# Substitutions in a minibinder against a type 11 methyltransferase

Target, a type 11 methyltransferase from Pseudomonadota (possibly one domain of it): MTSYDAADLIPLEGFTPLQIDEKTPISKKIQYACGLNAFKGWLNVDFFDDALIWNFTHFGGVPRNVAENVYKLNILDRHPFPDNYFDYAFCEDFVEHIQQKDAILFLFEVYRTLKPGGILRLSTPGLDGVMNVHFNKPNYESILENQDSAYTRWGHVHFFTHESLKTMASYIGYREYHPVSYGESLHKELEHLETRAEQNEYKINLYSELTK

Starting minibinder, 93 residues: MTITPDMALESMEHAFEKLVQLVRPKLSEENIAEVKKLFDKVMDSARKPGGVAQARKDLKEMIDFLRSKLPEDMNPYLRLYRQIFRYLLRKLE

Predicted complex (target, then binder):
């Protein structure tokens, strides 16, 4: 029996999947795909696996936020949360790693579990930004090289635009879609959440708030 | 992706470098040197056949040393790194 290992540590390997019921909810704010950068006062979830640990040790910086409410969850499955539960949701740099069709299910489950008037704040590399940063010479060899630098190297499979996200959000039932700026929000709980300042400096990411 | 034993050892060294970057502003050079010695013990044990159990004990010693020298607000970071190292040590079993 190991004292404190399971209770004191981020739930990587060996933790049971998150279970939520009316007796256990800790926060009305959730961060999806948190990696090792968890927000204090939020429920933080990710699918902690070998790829996440490898990327952290080889490419990631020192974690800026560490919290105890970090749980393993496959967020591409049905989410184990009640309808209309969260006030706020945040997701940074996740949806570019999944197929577009899977993003529809993910965004729906976020919608389902948000309260009416609740907000998803979303950031991801946008197609326009990716094209501007990575694709500057329209010839065969350059395009092949840029496919690696923009897609294959990072496991990026699809880049959204504000228009494609707005279309999906409208289908799902979000009543508002607002392009926003890095770190800025009319809602104090959503200010200064993004951690990728360099992606903002190069204008590669899009930022949006989707209201239920 | 699957982390092999050699990849796990490499990841442990990189994770330790990040830990040192995090704690260096808050520790004396003597304490930095001591934590590096303690990490060397972890790695020496981890590289031996059947050495993971001893490496876990050596890891606890290193984390306890750091906890004793650092402010309490660093404890969540020390817990994070201990979990990362334990995850990687399991790849050596």
């Amino acid at each position: 029996m190991t004292s404190y290992d399971a209770a004191d540590l981020i739930p990587l390997e060996g933790f049971t999947p998150l279970q939520i019921d009316e007796k256990t909810p800790i926060s009305k704010k959730i961060q999806y795909a948190c990696g090792l950068n968890a927000f204090k006062g939020w429920l933080n979830v990710d699918f902690f696996d070998d790829a996440l640990i490898w990327n952290f040790t080889h490419f990631g910086g020192v974690p800026r936020n560490v919290a105890e409410n970090v749980y393993k969850l496959n967020i591409l499955d049905r989410h184990p949360f009640p309808d209309n539960y969260f006030d706020y949701a945040f997701c940074e740099d996740f949806v570019e790693h999944i197929q577009q069709k899977d993003a529809i299910l993910f965004l729906f489950e976020v919608y389902r579990t948000l309260k009416p008037g609740g907000i998803l704040r979303l950031s991801t590399p946008g197609l326009d930004g990716v094209m501007n940063v990575h694709f500057n010479k329209p010839n065969y060899e350059s395009i092949l090289e840029n496919q690696d630098s923009a897609y294959t190297r990072w496991g990026h499979v699809h880049f959204f635009t504000h228009e494609s996200l707005k279309t999906m959000a409208s289908y799902i039932g979000y009543r508002e879609y607002h392009p926003v700026s890095y770190g800025e929000s009319l809602h104090k709980e959503l200010e200064h959440l993004e951690t990728r300042a360099e992606q903002n400096e190069y204008k590669i990411n899009l930022y949006s708030e989707l209201t239920k | 992706m699957t982390i092999t034993p050699d990849m796990a050892l490499e990841s442990m060294e990189h994770a330790f470098e990040k830990l040192v970057q995090l704690v260096r502003p808050k520790l004396s050079e003597e304490n930095i040197a001591e934590v590096k010695k303690l990490f060397d013990k972890v790695m020496d044990s981890a590289r031996k056949p059947g050495g993971v159990a001893q490496a876990r004990k050596d890891l606890k010693e290193m984390i306890d040393f750091l906890r004793s020298k650092l402010p309490e607000d660093m404890n969540p970071y020390l817990r994070l790194y201990r979990q990362i190292f334990r995850y990687l040590l399991r790849k050596l079993e």

The site centres on the target's Phe48 to His58, a mostly helical stretch mixing aspartates with hydrophobic side chains, and includes loop residues Leu12 to Thr16, Leu36 and much of Gly60 to Glu68. The binder meets it with its N-terminal loop and helices 1 and 4.

All structures and outcomes here are computed predictions, not laboratory measurements. Each design is made from, and compared with, the best so far, called the incumbent. Substitutions are always in the binder.

## 1. p.Val35Ser

The binder's Val35, in helix 2, has no stable contact with the target. With serine there, the design scores level with the starting incumbent, which stays. Serine makes no stable contact either, so the position probably matters little to the interface.

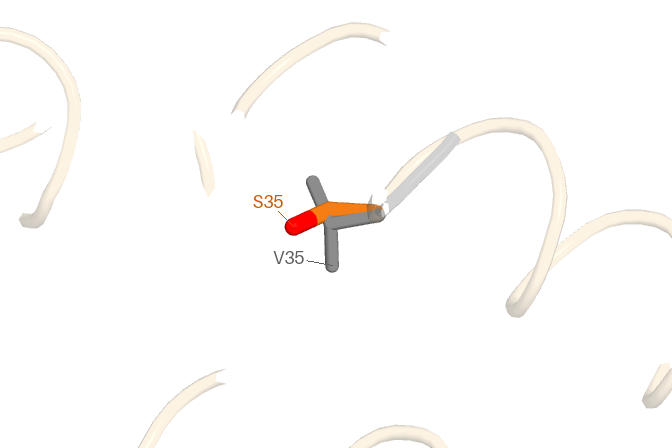
p.Val35Ser, with the old binder overlaid on the new pose, the old side chain gray and the new orange; no target residue (blue in close-ups) is near enough to draw. These views use one predicted model apiece and draw its polar contacts as dashes; a bond that most other predictions lack is treated as absent in the text.

## 2. p.Ala15Ile

In helix 1, the binder's Ala15 only grazes target Thr57. Isoleucine is predicted to leave binding about unchanged and is not kept. It does pack against Thr57, while a hydrogen bond to target His58 passes from binder Glu10 to Ser11. Extra bulk here seems to add little.

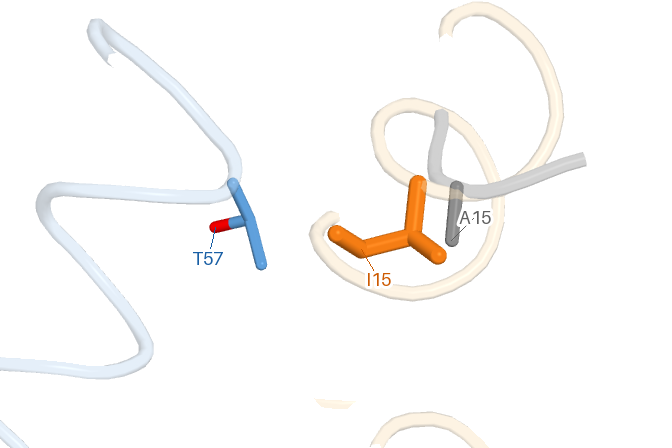
p.Ala15Ile beside target Thr57.

## 3. p.Pro76Met, p.Leu80Phe and p.Tyr87Trp

These positions lie along helix 4. Pro76 rests on target Val66, and Leu80 on target Ile10, Leu36, Pro63 and Val66. Tyr87 hydrogen-bonds to target Asp50, including its backbone, and packs against Ile53.

The design ties with the incumbent and is set aside. Met76 extends to target Ala67 and Glu68, Phe80 trades Ile10 for Phe56, and Trp87 adds Asp49 but loses the bond to Asp50's backbone. Binder Ile84 also leaves target Phe56, so gains and losses may cancel.

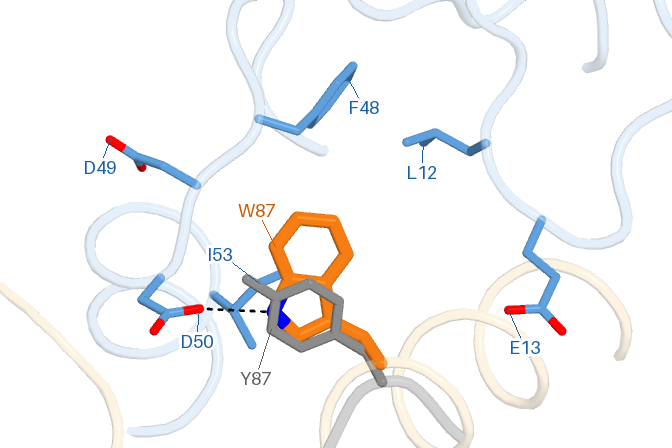
p.Tyr87Trp with target Phe48, Asp49, Asp50 and Ile53.

## 4. p.Arg79Val

The binder's Arg79, in helix 4, lies against target Asp8. Valine is expected neither to help nor to hurt, and arginine stays. Val79 has no lasting target contact, while binder Tyr87 gains packing on target Asp50. The Asp8 contact appears dispensable.

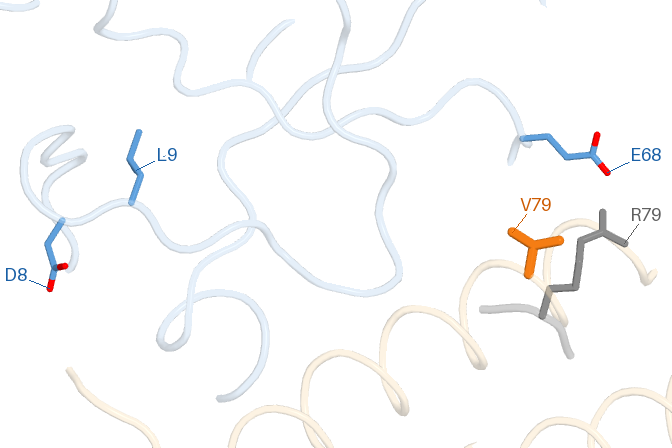
p.Arg79Val with target Asp8, Leu9 and Glu68.

## 5. p.Met1Phe, p.Gln21Asp and p.Leu88Glu

Met1, in the binder's N-terminal loop, touches target Ala51 and Trp54. Gln21 in helix 1 meets target Val62, and Leu88 in helix 4 meets target Ile53.

The design scores far below the incumbent and is dropped. It cannot be placed reliably on the target, so there are no new contacts to read. Putting carboxylates against hydrophobic residues, with Glu88 also near acidic target Asp50, is a plausible cause, but no substitution is isolated.

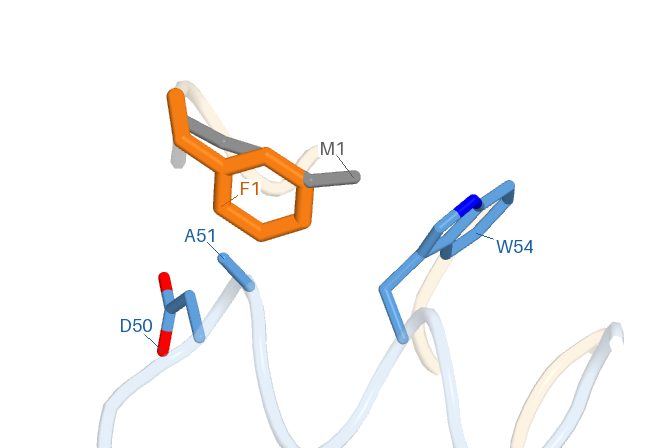
p.Met1Phe, overlaid on the earlier design's pose, with target Asp50, Ala51 and Trp54.

## 6. p.Leu80Ile

The binder's Leu80 sits among target Ile10, Leu36, Pro63 and Val66. Its isomer scores about the same and is not adopted. Ile80 retains only Val66, and binder Lys18 loses its hydrogen bond to the backbone of target Phe56. The contacts do not explain why this costs so little.

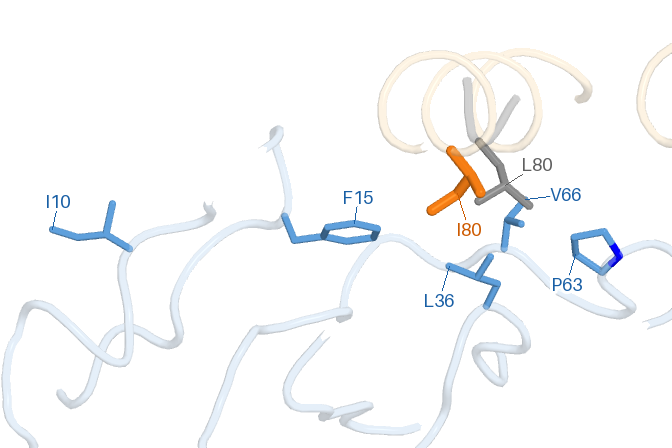
p.Leu80Ile with target Ile10, Leu36, Pro63 and Val66.

## 7. p.Met1Phe, p.Pro76Leu and p.Tyr87His

The binder's Met1 packs against target Ala51 and Trp54, and Pro76 against Val66. Tyr87 hydrogen-bonds to target Asp50 and leans on Ile53.

This combination is predicted to improve binding and becomes the incumbent. Phe1 adds target Asp50 to methionine's contacts, and Leu76 spreads over Val66, Ala67 and Glu68. His87 keeps Ile53 and a hydrogen bond to Asp50, though not to its backbone. Elsewhere, binder Gln83 gains target Gly14 and Ile84 gains Ile53, while binder Tyr77 loses its bond to Arg64's backbone and Leu80 leaves Val66. Broader hydrophobic coverage may explain the gain, but no single substitution can be credited.

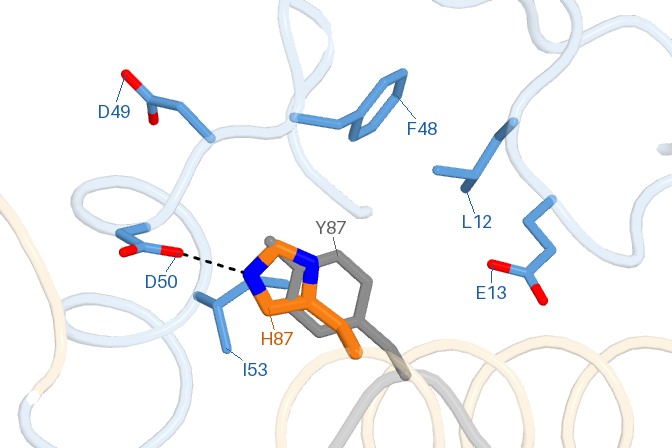
p.Tyr87His with target Phe48, Asp49, Asp50 and Ile53.

## 8. p.Gln83Phe

In the incumbent, Gln83 of helix 4 lies against target Gly14 and Phe15. The phenylalanine design is superior by the score and takes over. Its ring packs against target Leu12 and Phe48, and binder Arg79 forms a salt bridge with target Glu68. A nonpolar ring probably suits this hydrophobic patch better than an amide, which is costly to strip of water.

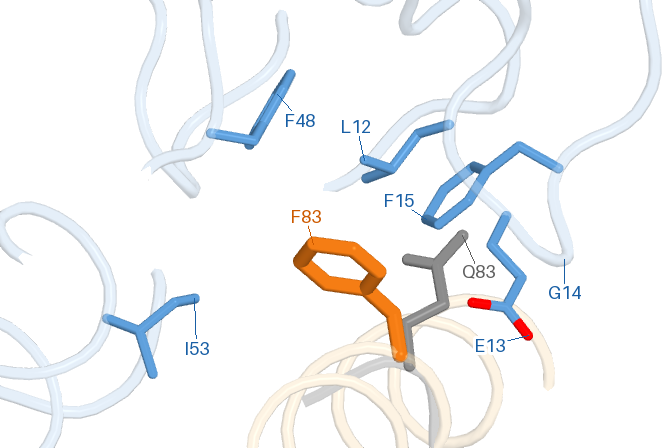
p.Gln83Phe with target Leu12, Gly14, Phe15 and Phe48.

## 9. p.His87Tyr

The binder's His87 hydrogen-bonds to target Asp50 and touches Ile53. Restoring tyrosine leaves the score essentially unchanged, so histidine stays. Tyr87 regains the bond to Asp50's backbone and packs against Asp49, Asp50 and Ile53, but binder Ile84 loses Ile53. Either hydrogen-bonding ring seems adequate, which suggests that design 7 owed more to its other substitutions.

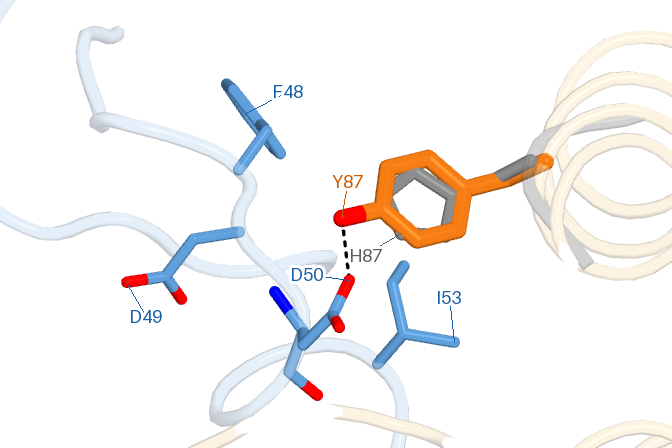
p.His87Tyr with target Asp49, Asp50 and Ile53.

## 10. p.Arg79Lys

The binder's Arg79 now packs against target Phe15 and pairs with Glu68. With lysine, the design scores above the incumbent and replaces it. Lys79 has the same partners, so the contacts do not explain the gain. Its slimmer cationic tip may simply fit better.

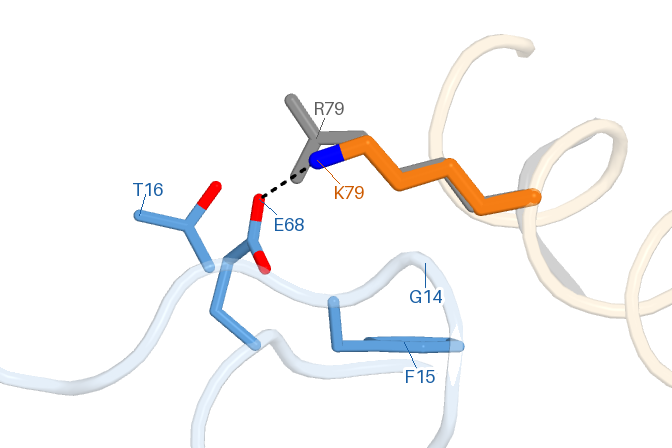
p.Arg79Lys with target Phe15 and Glu68.

## 11. p.Phe1His, p.Ile63Met and p.Leu76Gln

The binder's Phe1 covers target Asp50, Ala51 and Trp54, and Leu76 covers target Phe15, Val66, Ala67 and Glu68. Ile63, in binder helix 3, has no stable target contact.

Together the substitutions are predicted to impair binding severely, and none is kept. His1 holds only Ala51, Gln76 loses Phe15 and Ala67, and Met63 stays off the interface. More polar residues at 1 and 76 probably forfeit packing on the target's aromatic rings, though the effects cannot be separated.

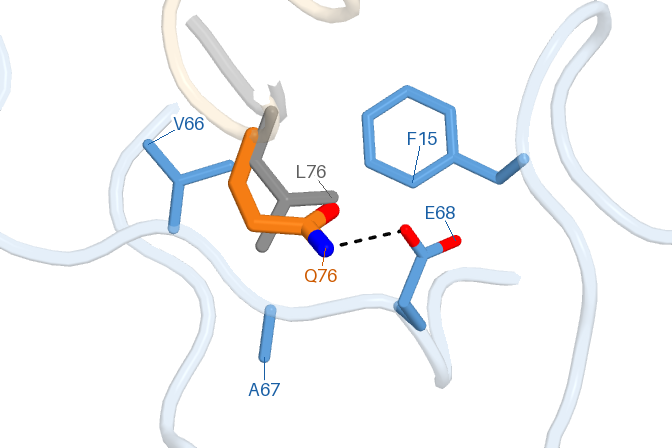
p.Leu76Gln with target Phe15, Val66, Ala67 and Glu68.

## 12. p.Tyr81Ser

Tyr81, in binder helix 4, touches target Phe56. The serine design is on a par with the incumbent, which remains. Ser81 has no stable target contact, so the ring seems expendable, perhaps because other binder residues also cover Phe56.

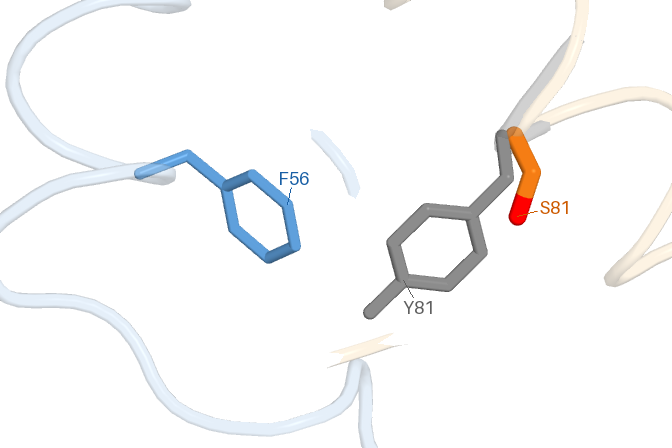
p.Tyr81Ser near target Phe56.

## 13. p.Lys79Leu

The binder's Lys79 lies against target Phe15 and forms a salt bridge with Glu68. Leucine is expected to hurt binding and is rejected. It keeps Phe15 but cannot pair with Glu68, which is the likely cost. Removing the charge made no difference in design 4, but that incumbent had no such bridge to lose.

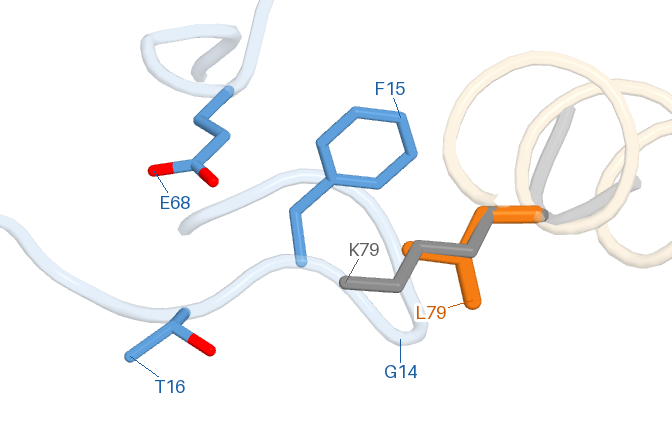
p.Lys79Leu with target Phe15 and Glu68.

## 14. p.Ile3Thr

Ile3, in the binder's N-terminal loop, hydrogen-bonds through its backbone to target Asp50 and packs against Asp50, Ile53 and Trp54. Threonine scores much the same and is not carried forward. It keeps its interactions with Asp50 but gives up Ile53 and Trp54, so that packing appears secondary.

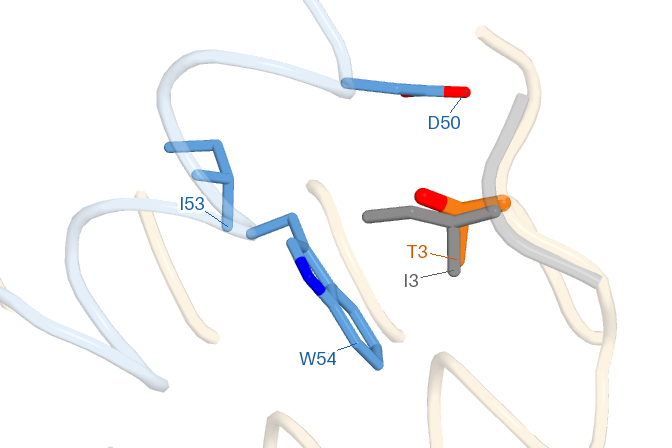
p.Ile3Thr with target Asp50, Ile53 and Trp54.

## 15. p.Phe1Tyr, p.Lys79Arg and p.Leu88Ile

The binder's Phe1 rests on target Asp50, Ala51 and Trp54. Lys79 engages target Phe15 and Glu68, and Leu88 touches target Ile53.

The design is far inferior by the score, and the incumbent holds. Tyr1 loses Asp50, Arg79 keeps its salt bridge but leaves Phe15, and Ile88 still touches Ile53. Undoing design 10 probably accounts for some of the drop. The modest contact changes do not explain its full size.

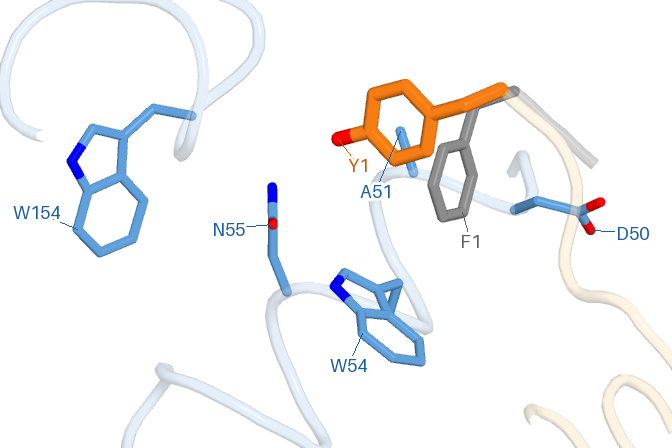
p.Phe1Tyr with target Asp50, Ala51 and Trp54.

## 16. p.Glu10Ser

Glu10, in binder helix 1, hydrogen-bonds to target His58 and packs against it. Serine makes no appreciable difference to predicted binding, and glutamate stays. Ser10 preserves the hydrogen bond without the packing, suggesting that neither length nor charge is needed here.

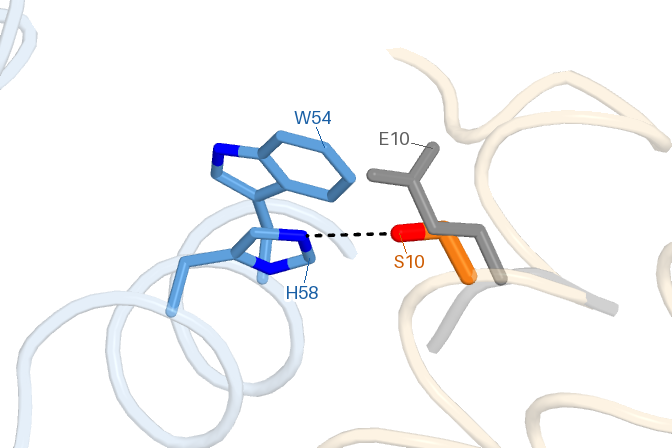
p.Glu10Ser with target Trp54 and His58.

## 17. p.Thr2Tyr, p.Leu76Trp and p.His87Lys

Thr2, in the binder's N-terminal loop, just brushes target Asp50. Leu76 packs against target Phe15, Val66, Ala67 and Glu68, while His87 hydrogen-bonds to target Asp50 and touches Ile53.

The set is expected to hurt binding greatly and is discarded. No dependable pose emerges. Tryptophan may be too bulky for leucine's niche, or lysine a poor stand-in for a ring against Ile53, but neither these nor Tyr2 can be singled out.

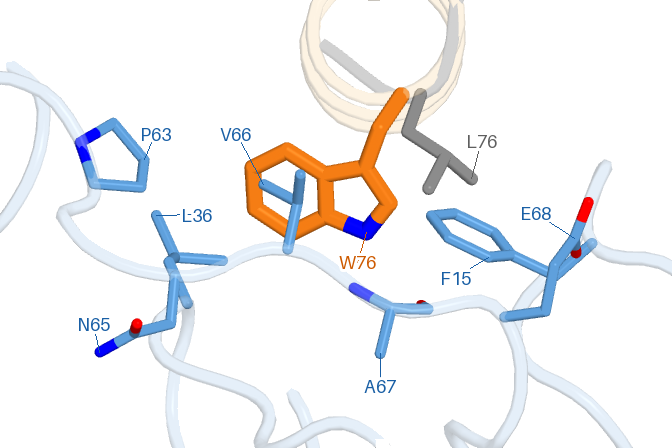
p.Leu76Trp, overlaid on the earlier design's pose, with target Phe15, Val66, Ala67 and Glu68.

## 18. p.Phe83Ser

The binder's Phe83 nestles against target Leu12, Phe48 and Ile53. With serine, the design scores far below the incumbent and is not kept. Ser83 offers only a hydrogen bond to the backbone of target Glu13, and binder Lys79 loses target Phe15. As with glutamine, a polar side chain seems unable to match the ring's hydrophobic packing.

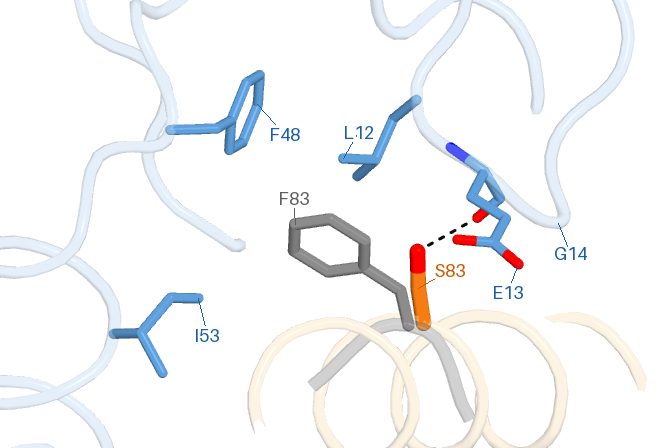
p.Phe83Ser with target Leu12, Glu13, Phe48 and Ile53.

## The best design and what the target favors

Design 10 is the best overall. It carries p.Met1Phe, p.Pro76Leu, p.Arg79Lys, p.Gln83Phe and p.Tyr87His, scores far above the start, and has a confidently predicted interface.

Final sequence: FTITPDMALESMEHAFEKLVQLVRPKLSEENIAEVKKLFDKVMDSARKPGGVAQARKDLKEMIDFLRSKLPEDMNLYLKLYRFIFRHLLRKLE

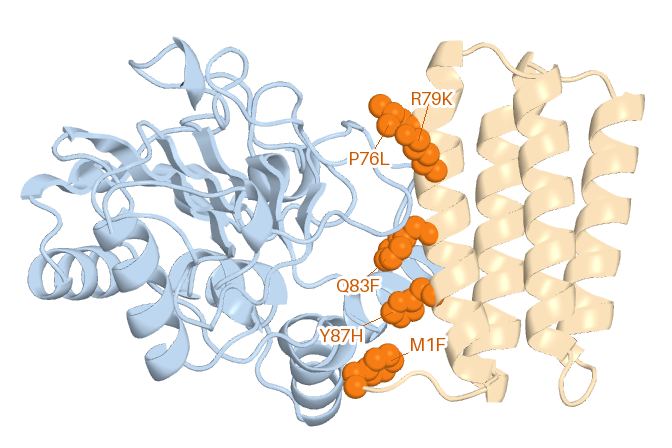
The whole final complex, with the target pale blue, the binder pale orange and side chains that differ from the start as orange spheres.

The clearest preferences lie on binder helix 4. The predictions favor phenylalanine at 83, against target Leu12, Phe48 and Ile53, and lysine at 79, packing on target Phe15 and pairing with Glu68. At 87, histidine and tyrosine serve about equally as hydrogen-bonding rings beside target Asp50 and Ile53. Phe1 over target Trp54 and Leu76 over target Phe15 and Val66 also look favorable, though neither is tested alone.

Around this core, binder Arg86 and Arg90 form salt bridges with target Glu13, and Lys91 with Asp50, while helix 1 lines target Trp54 and Phe56 to His58. Those bridges are untested. The single substitutions tried at binder positions 3, 10, 15, 35, 80 and 81 make little difference.

The predictions argue against a small polar residue at 83 and against removing the charge at 79 once it reaches target Glu68. More tentatively, since the evidence comes from combined substitutions, they disfavor polar residues at 1 and 76, tryptophan at 76, lysine at 87, and acidic side chains facing target Ile53 or Val62.